The target is the OmpR/PhoB-type domain-containing protein from Serratia, of which the sequence below may represent a single domain.

Target sequence: MGKRTLHGYRIGCDIYVDIRHKCLVYKVSDKDKEASGIKVVHLRKTMMQLLIYILDNAQQHIIQDEDIMLNVWDAQGLCSSRQRLWQVINTLTQKLCAFGIPAHFIVRVRAQGYIVDKEIITLIYGEKM

Starting binder sequence: MIEKKIENGITSLTIELPDGEKYRIEAKGTDKSFKIILAIALFRLISSEVSDEELLEYARNEVIEFIEEVEKEQ

Co-folded model of the target and the binder:
Amino acid sequence: MGKRTLHGYRIGCDIYVDIRHKCLVYKVSDKDKEASGIKVVHLRKTMMQLLIYILDNAQQHIIQDEDIMLNVWDAQGLCSSRQRLWQVINTLTQKLCAFGIPAHFIVRVRAQGYIVDKEIITLIYGEKM
Amino acid sequence: MIEKKIENGITSLTIELPDGEKYRIEAKGTDKSFKIILAIALFRLISSEVSDEELLEYARNEVIEFIEEVEKEQ
């Protein structure tokens, strides 16, 4: 019996986050198209890693600035700051809003970090049996 | 053919490919709003495990047919 593994997330209604391929996948609202009606979007590497980190830590009350900077920037040998984190969060939020995800999906908590609306996140598990 | 099951608030999709291998995707959720995303996730899982183009074509066609059936319901 295989053990199920987390393969991705659903955000809101229409977005699949593919952990292994590090991309967003969604269905274009046009109907009755071949597989080409399914779109794959690649975010810049750091932004995608930030999104996956936030999703993986969505159960925390507040995801702390220092933890985000350590795991997304410093672990990659990149320079980090709260200002740079804030800028990437704002850009990520704008991109997600284009897919219908509310601007308050990720909310700043002054001097600490961010809160994520875990109510619109669904964990998707898979297995080869 | 993709088999759908709903048990205890969990929806799962399972497919058996022509080589006999089986793949399954599941998530909490019980309605149509999850079916298309689960089908997409199933294909992405298969794409990460399978390199044989004929098996991938089979999987792609099954996923497309499943999505089309879901979209035609209501």

Every structure described here, and every rise, fall or absence of change in binding, is a computational estimate, not a measurement.

The first design applies S33K/L45M to the starting binder, which serves as the first incumbent; the note on it is that predicted binding stays put, and the incumbent is retained. Both positions lie on the binder's first helix. Ser33 hydrogen-bonds to the target's Arg10, whereas Lys33 forms a salt bridge with the target's Asp14. Leu45 packs against the target's His7, Gly126 and Glu127, and Met45 keeps the first two of these contacts. One plausible reading is that the new charge pairing offsets the lost hydrogen bond, since a lysine suits an aspartate.

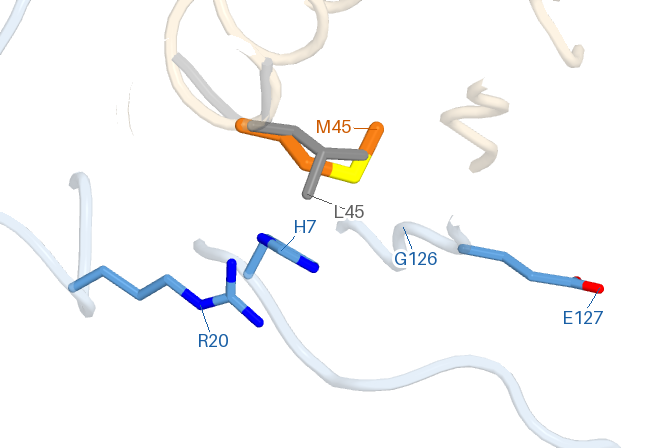
Close-up of L45M, with the old side chain in gray, the new one in orange and the target's His7, Arg20, Gly126 and Glu127 in blue. Each close-up shows one of several predicted models, with close polar atoms joined by dashes; the text follows the consensus of the predictions, so the two can differ.

The second design carries T14N/E71A, and its predicted change in binding is a decrease, so the incumbent stands. Thr14, on the binder's second strand, only grazes the target's Met129, and Asn14 has no lasting contact at all. Glu71, on the second helix, forms a salt bridge with the target's Lys27; Ala71 touches nothing. The hydrogen bond between the binder's Arg44 and the target's His21 also disappears. The loss of a negative charge opposite a lysine is the likelier cause, although the two mutations are not separated here.

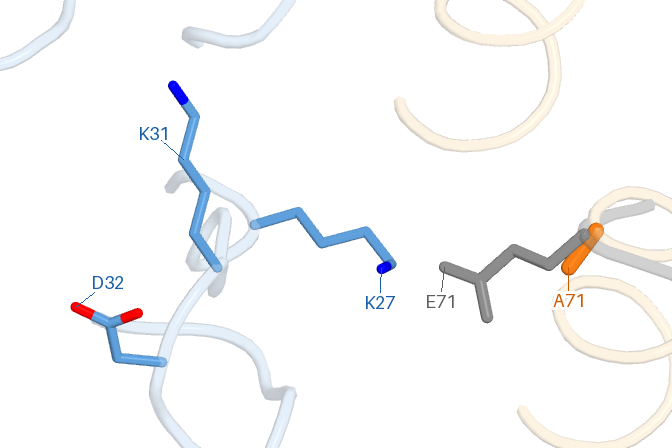
Close-up of E71A, with the target's Lys27, Lys31 and Asp32.

With E26S/E71M in place, predicted binding falls, and the design is set aside. Glu26 sits on the binder's third strand, where its side chain forms a salt bridge with the target's Arg4 while its backbone pairs with that of the target's Tyr125. Ser26 keeps only the backbone pairing. At position 71, methionine, like alanine, makes no steady contact and gives up the salt bridge to the target's Lys27. Contacts from the binder's Ser33, Leu38 and Arg44 are lost as well. Two acidic side chains facing basic target residues are removed together, which probably weakens the electrostatic match, but this design cannot say which matters more.

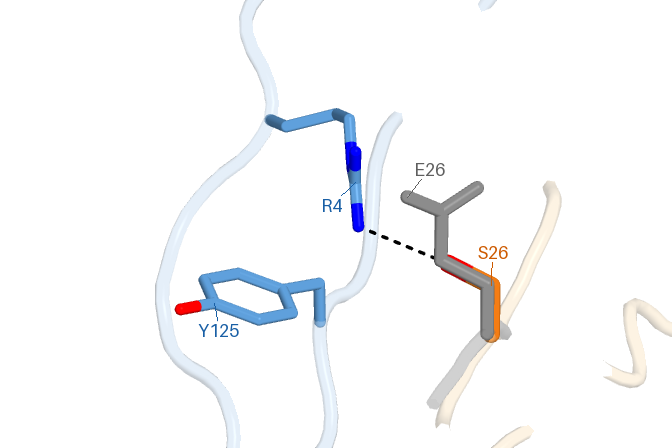
Close-up of E26S, with the target's Arg4 and Tyr125.

Binding is next evaluated computationally for K22G/S48G, which is predicted neither to help nor to hurt it; the incumbent remains in place. Lys22, on the third strand, packs on the target's Met129 and also pairs with it backbone to backbone. Gly22 loses the packing but keeps the pairing. On the first helix, Ser48 hydrogen-bonds to the target's Arg20, and Gly48 still does so through its own backbone. The survival of both hydrogen bonds may explain why removing two side chains costs so little.

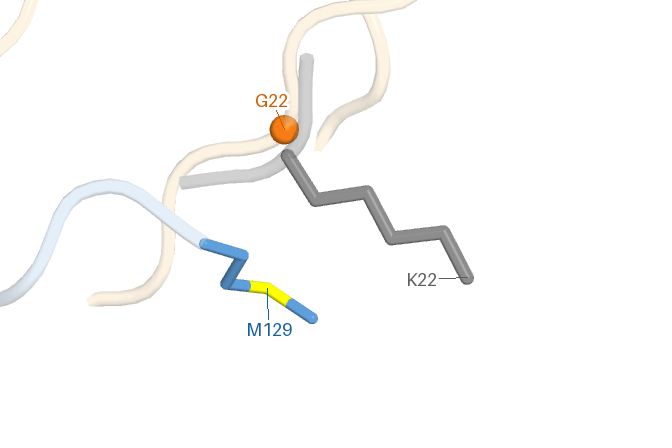
Close-up of K22G, with the target's Met129.

Against the target, the A41V/K72R variant is predicted to perform worse than the incumbent, which is kept. Ala41 lies on the first helix and packs on the target's Tyr16; Val41 retains that contact and adds the target's Ile124. Residue 72, on the second helix, has no steady contact as either lysine or arginine. Elsewhere, the binder's Ile25 loses its packing on the target's Ile124, and Ser33 and Ile37 both lose contacts with the target's Arg10. The bulkier valine possibly crowds its neighbors, so that its own additional contact does not repay what they lose.

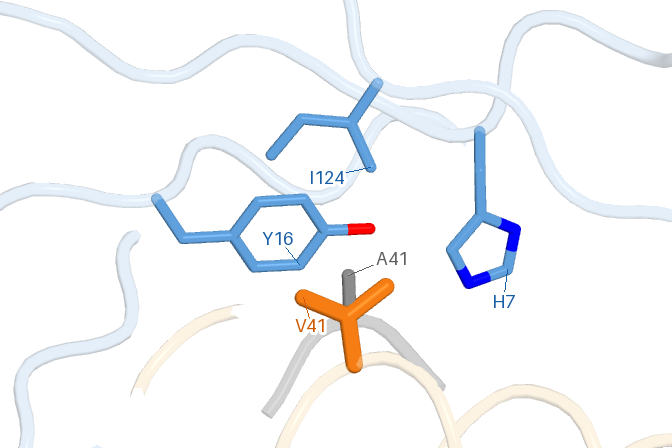
Close-up of A41V, with the target's His7, Tyr16 and Ile124.

For L45I/E49Q, two changes on the first helix, the note is that predicted binding goes down, and the incumbent is unchanged. Leu45 packs on the target's His7, Gly126 and Glu127, but Ile45 reaches only His7. Glu49 forms a salt bridge with the target's Arg20; Gln49 merely brushes the target's His7 and Lys128. Glutamine is similar in size to glutamate but carries no charge, so it cannot replace the salt bridge. Lost packing at position 45 may contribute equally, and the design does not separate the two.

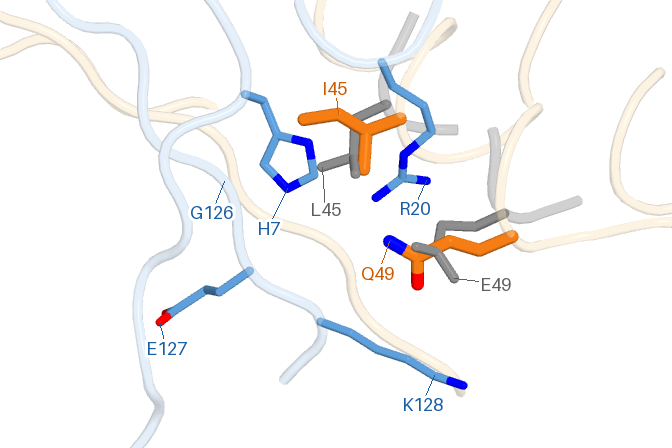
Close-up of L45I and E49Q, with the target's His7, Arg20, Gly126, Glu127 and Lys128.

The predicted change in binding for E26S/L38I is none, and the incumbent is not replaced. Ser26 again gives up the salt bridge with the target's Arg4 and keeps the backbone pairing with the target's Tyr125. On the first helix, Leu38 packs on the target's Ile124, while Ile38 makes only marginal contact with it. Elsewhere, the binder's Ile36 gains packing on the target's Lys27. Leucine and isoleucine are equally greasy, which may be why the exchange is tolerated.

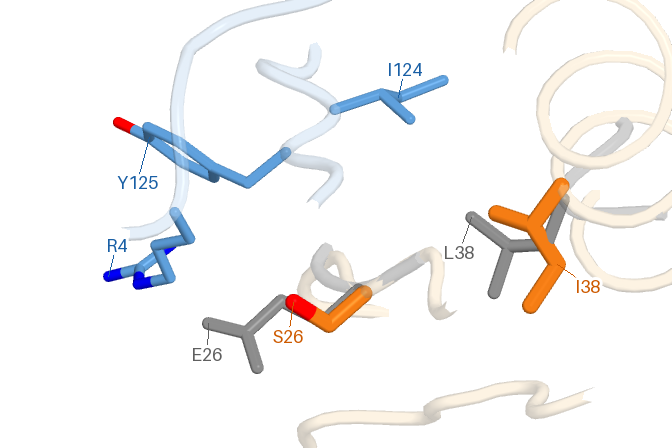
Close-up of E26S and L38I, with the target's Arg4, Ile124 and Tyr125.

With E26S/K72R in place, predicted binding stays level, and the incumbent holds. Ser26 behaves as before, losing the salt bridge to the target's Arg4 but not the backbone pairing to Tyr125, and Arg72 is as free of steady contacts as Lys72. The retained backbone pairing may account for the tolerance at position 26. The result also helps with two earlier designs: it makes E71M the likelier cause of the decline seen with E26S/E71M, and A41V the likelier cause of that seen with A41V/K72R.

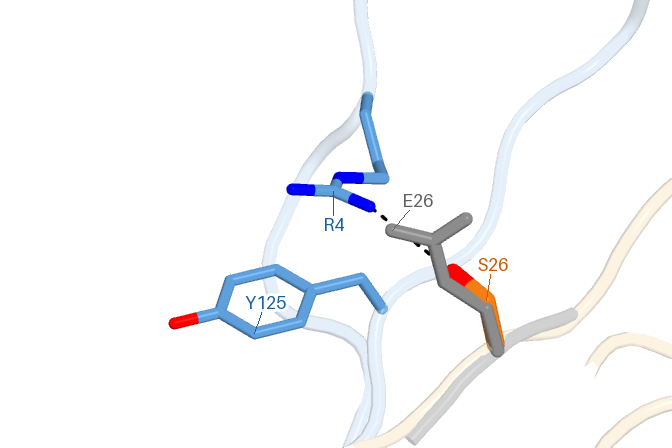
Close-up of E26S, with the target's Arg4 and Tyr125.

Binding is then evaluated computationally for I40D/E49R, which is predicted to hurt it, and the incumbent is kept. Ile40, on the first helix, packs on the target's Val25 and Ile38. Asp40 barely meets those residues and Tyr16. Further along the helix, Arg49 replaces the glutamate that pairs with the target's Arg20, and is left with slight contact to the target's Thr5 and Lys128. A charged aspartate is a poor match for a valine and an isoleucine, which probably explains part of the decline; the reversed charge at position 49 may add to it.

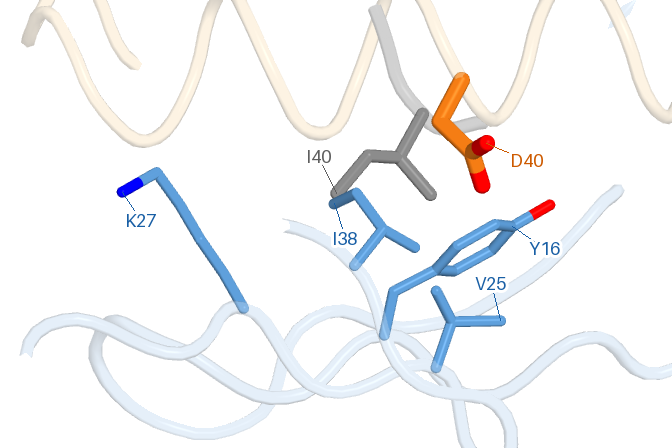
Close-up of I40D, with the target's Tyr16, Val25, Lys27 and Ile38.

Against the target, the I25F/K72A variant is predicted to perform worse than the incumbent, which stays as it is. Ile25, on the third strand, packs on the target's Ile124. Phe25 keeps this contact and extends to the target's His7, Tyr125 and Gly126, while position 72 has no steady contact before or after. The gains at position 25 therefore do not explain the result. Elsewhere, the binder's Leu38 loses its packing on Ile124, and Arg44 loses its contacts with the target's His21; the larger aromatic ring perhaps disturbs these neighbors.

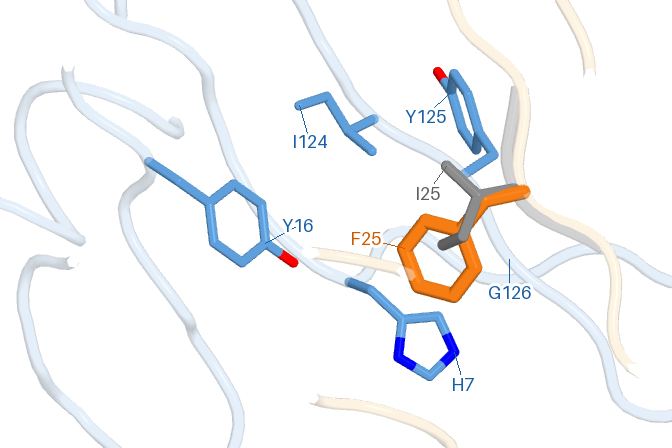
Close-up of I25F, with the target's His7, Tyr16, Ile124, Tyr125 and Gly126.

For E21D/E71R, the note is that predicted binding goes down, and the incumbent is retained. Glu21, on the third strand, packs on the target's Lys128 and forms a salt bridge with it; Asp21, shorter but equally charged, does both. Arg71 loses the salt bridge to the target's Lys27 and only skims the target's Glu34. Since the contacts at position 21 persist, the change at position 71 is the likelier cause: a positive charge is placed where a negative one pairs with a lysine.

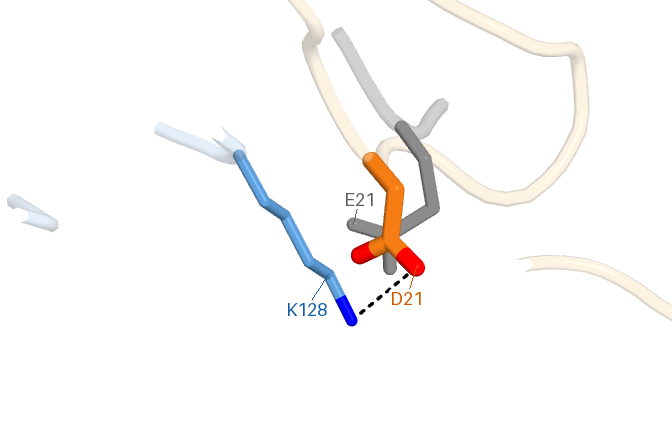
Close-up of E21D, with the target's Lys128.

The predicted change in binding for E68Y/E71V is a decrease, and the incumbent is not displaced. Both residues lie on the second helix. Position 68 has no steady contact as either glutamate or tyrosine. Val71 packs on the target's Glu34 but, being uncharged, cannot restore the salt bridge that Glu71 makes with the target's Lys27. The binder's Glu21 also loses its salt bridge with the target's Lys128. Alanine, methionine, arginine and valine at position 71 have now all accompanied a predicted decline, though never as single mutations.

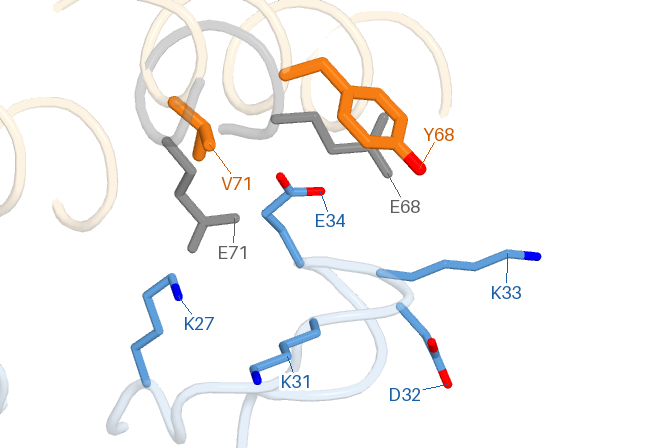
Close-up of E71V and E68Y, with the target's Lys27, Lys31, Asp32, Lys33 and Glu34.

With S33A/A41M in place, predicted binding falls, and the incumbent carries on. Both residues are on the first helix. Ala33 cannot make the side-chain hydrogen bond that Ser33 forms with the target's Arg10, and has no steady contact. Met41 exchanges packing on the target's Tyr16 for packing on its Asp18 and Ile124. Meanwhile the binder's Ile37 loses contact with the target's Arg10 and Asp14, and Leu38 with Ile124. As with valine, a side chain larger than alanine at position 41 may crowd the helix, but the loss at position 33 could also contribute.

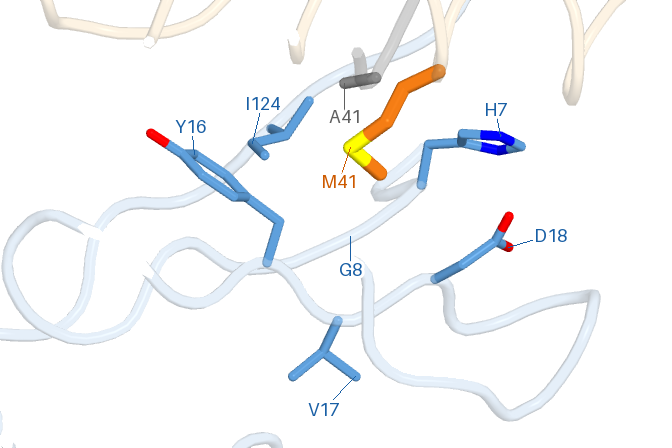
Close-up of A41M, with the target's His7, Gly8, Tyr16, Val17, Asp18 and Ile124.

Binding is evaluated computationally for K22D/R44T, which is predicted neither to help nor to hurt it, so the incumbent is unchanged. Asp22 keeps both the packing on the target's Met129 and the backbone pairing with it. Arg44, on the first helix, packs on the target's Tyr16, Asp18 and His21, with a salt bridge to Asp18 and a hydrogen bond to His21. Thr44 packs only on Asp18 but hydrogen-bonds to the target's His7, Tyr16 and Asp18. These new polar contacts plausibly compensate for the lost salt bridge.

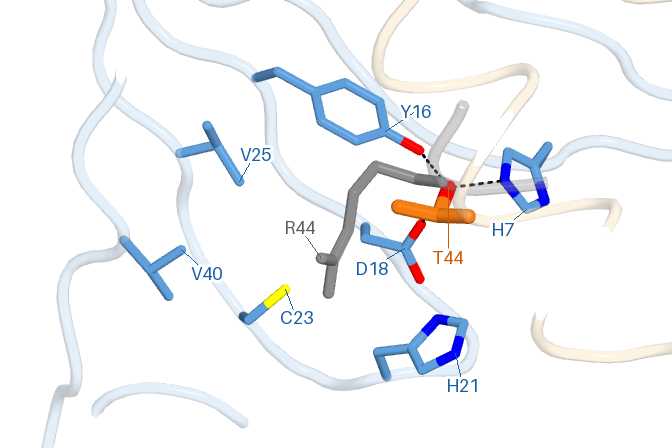
Close-up of R44T, with the target's His7, Tyr16, Asp18, His21, Cys23, Val25 and Val40.

Against the target, the R44M/L45M variant is predicted to perform better than the incumbent and replaces it, so both mutations are carried forward. Met44 gives up the salt bridge with the target's Asp18 and the hydrogen bond with its His21, yet still packs on Tyr16, Asp18 and His21 and now also on Val25. Met45 keeps all of Leu45's contacts with the target's His7, Gly126 and Glu127. The binder's Ser47 gains a hydrogen bond to His21, while Ser33 loses its own to Arg10. A long, uncharged side chain may suit the mixed surface around position 44. L45M is neutral alongside S33K, which points toward R44M without proving it.

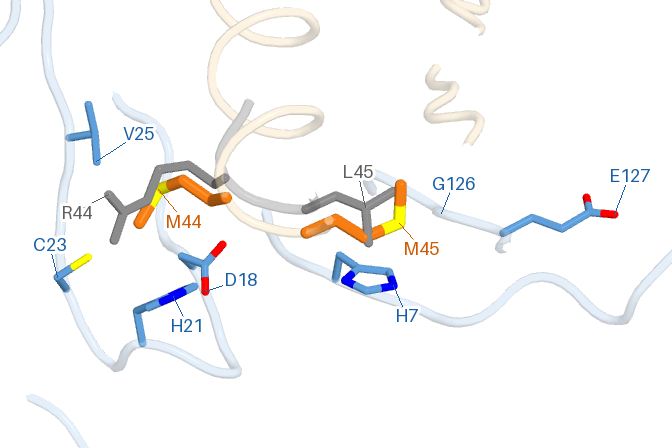
Close-up of R44M and L45M, with the target's His7, Asp18, His21, Cys23, Val25, Gly126 and Glu127.

For A27M/S48G, tested on the new incumbent, the note is that predicted binding stays put, and neither mutation is adopted. Ala27, on the third strand, packs on the target's Ile124; Met27 also covers the target's Arg10 and Thr122. Gly48 again hydrogen-bonds to the target's Arg20 through its backbone. The salt bridge between the binder's Asp31 and Arg10 is lost, which may cancel what the larger methionine gains.

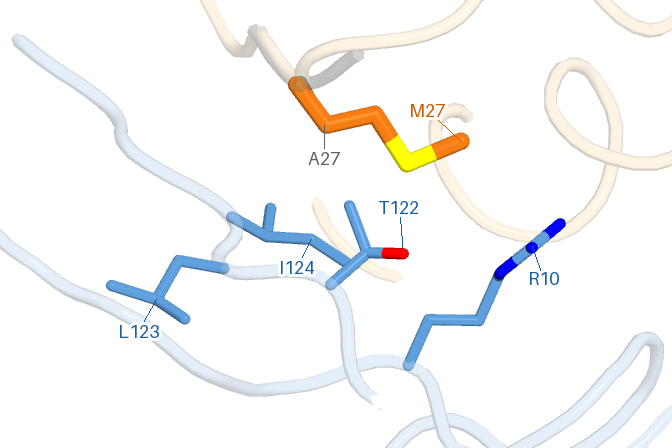
Close-up of A27M, with the target's Arg10, Thr122, Leu123 and Ile124.

The predicted change in binding for K22M/S33K is none, and the incumbent stays. Met22 retains both the packing on the target's Met129 and the backbone pairing with it. In this incumbent Ser33 only brushes the target's Arg10, Cys13 and Asp14, whereas Lys33 forms a salt bridge with Asp14. That extra charge pairing brings no predicted gain, and the contacts do not show why.

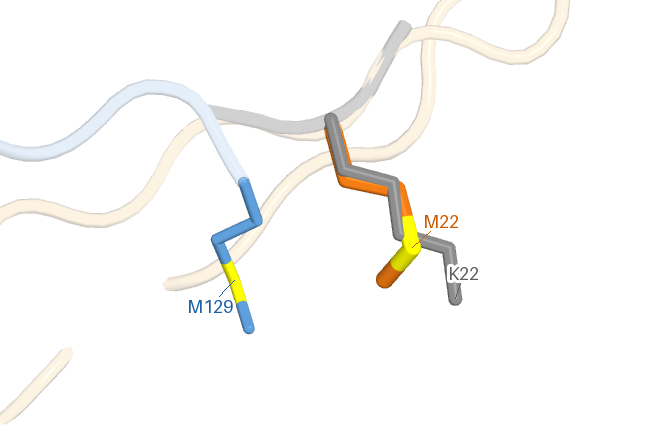
Close-up of K22M, with the target's Met129.

With I10V/F34S in place, predicted binding rises, and the design becomes the incumbent. Residue 10, on the second strand, has no steady contact as either isoleucine or valine. Phe34, on the first helix, packs on the target's Arg10; Ser34 hydrogen-bonds to it instead. The binder's Lys28 gains a backbone hydrogen bond to the same arginine, Ser33 packs on the target's Cys13, and Ala41 reaches Ile124, while the salt bridge between Asp31 and Arg10 is lost. A small polar residue probably suits the charged arginine better than an aromatic ring does, although a contribution from I10V cannot be excluded.

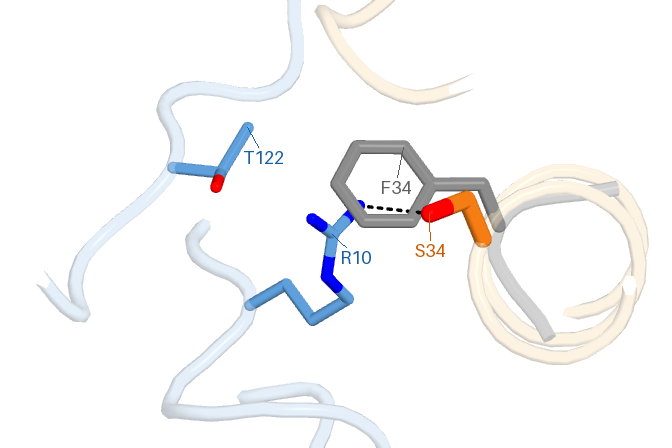
Close-up of F34S, with the target's Arg10 and Thr122.

The best design overall is this last one, which differs from the starting binder by I10V, F34S, R44M and L45M and is predicted to bind better than it.

Final binder sequence: MIEKKIENGVTSLTIELPDGEKYRIEAKGTDKSSKIILAIALFMMISSEVSDEELLEYARNEVIEFIEEVEKEQ

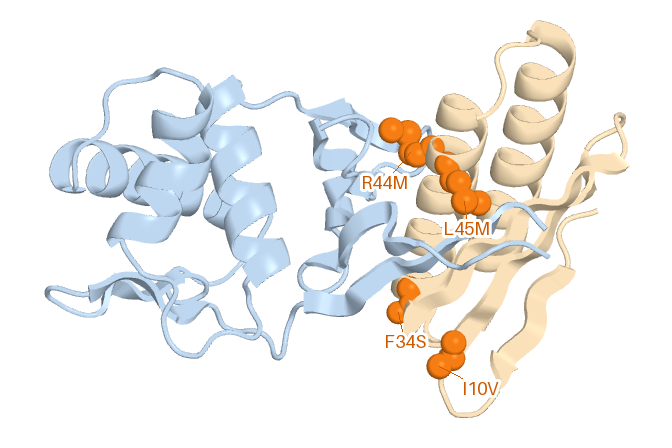
The whole final complex, with the target in pale blue, the binder in pale orange and the side chains that differ from the start shown as orange spheres.

Taken together, the predictions favor a binder that lays its third strand and first helix across this target and reaches Lys27 with its second helix. On the strand, the backbone pairing of residues 22, 24 and 26 with the target's Met129, Glu127 and Tyr125 is present throughout. The side chain at position 22 appears largely free, since glycine, aspartate and methionine are all neutral in combination, and serine is tolerated at position 26. Position 25 is better left as isoleucine than enlarged to phenylalanine, with the caveat that K72A accompanies that change.

On the first helix, the predictions favor a greasy residue at position 40, facing the target's Val25 and Ile38, and a small alanine at position 41, where valine and methionine both accompany declines. Methionine at positions 44 and 45 is favored as a pair, while isoleucine at position 45 is doubtful. Serine at position 34 looks suited to the target's Arg10, and position 33 accepts serine or lysine. At position 48, either serine or glycine can hydrogen-bond to Arg20.

Acidic side chains are favored at position 49, opposite the target's Arg20, and at position 71, opposite its Lys27. The evidence is broadest at position 71, where four different replacements all accompany a predicted loss, although each is paired with another mutation. What to avoid, on these predictions, is neutralizing or reversing those two acids, placing a charge against the Val25 and Ile38 patch, and adding bulk at position 41. More contacts at a single residue are not a reliable guide, because a larger side chain can gain its own while its neighbors lose theirs.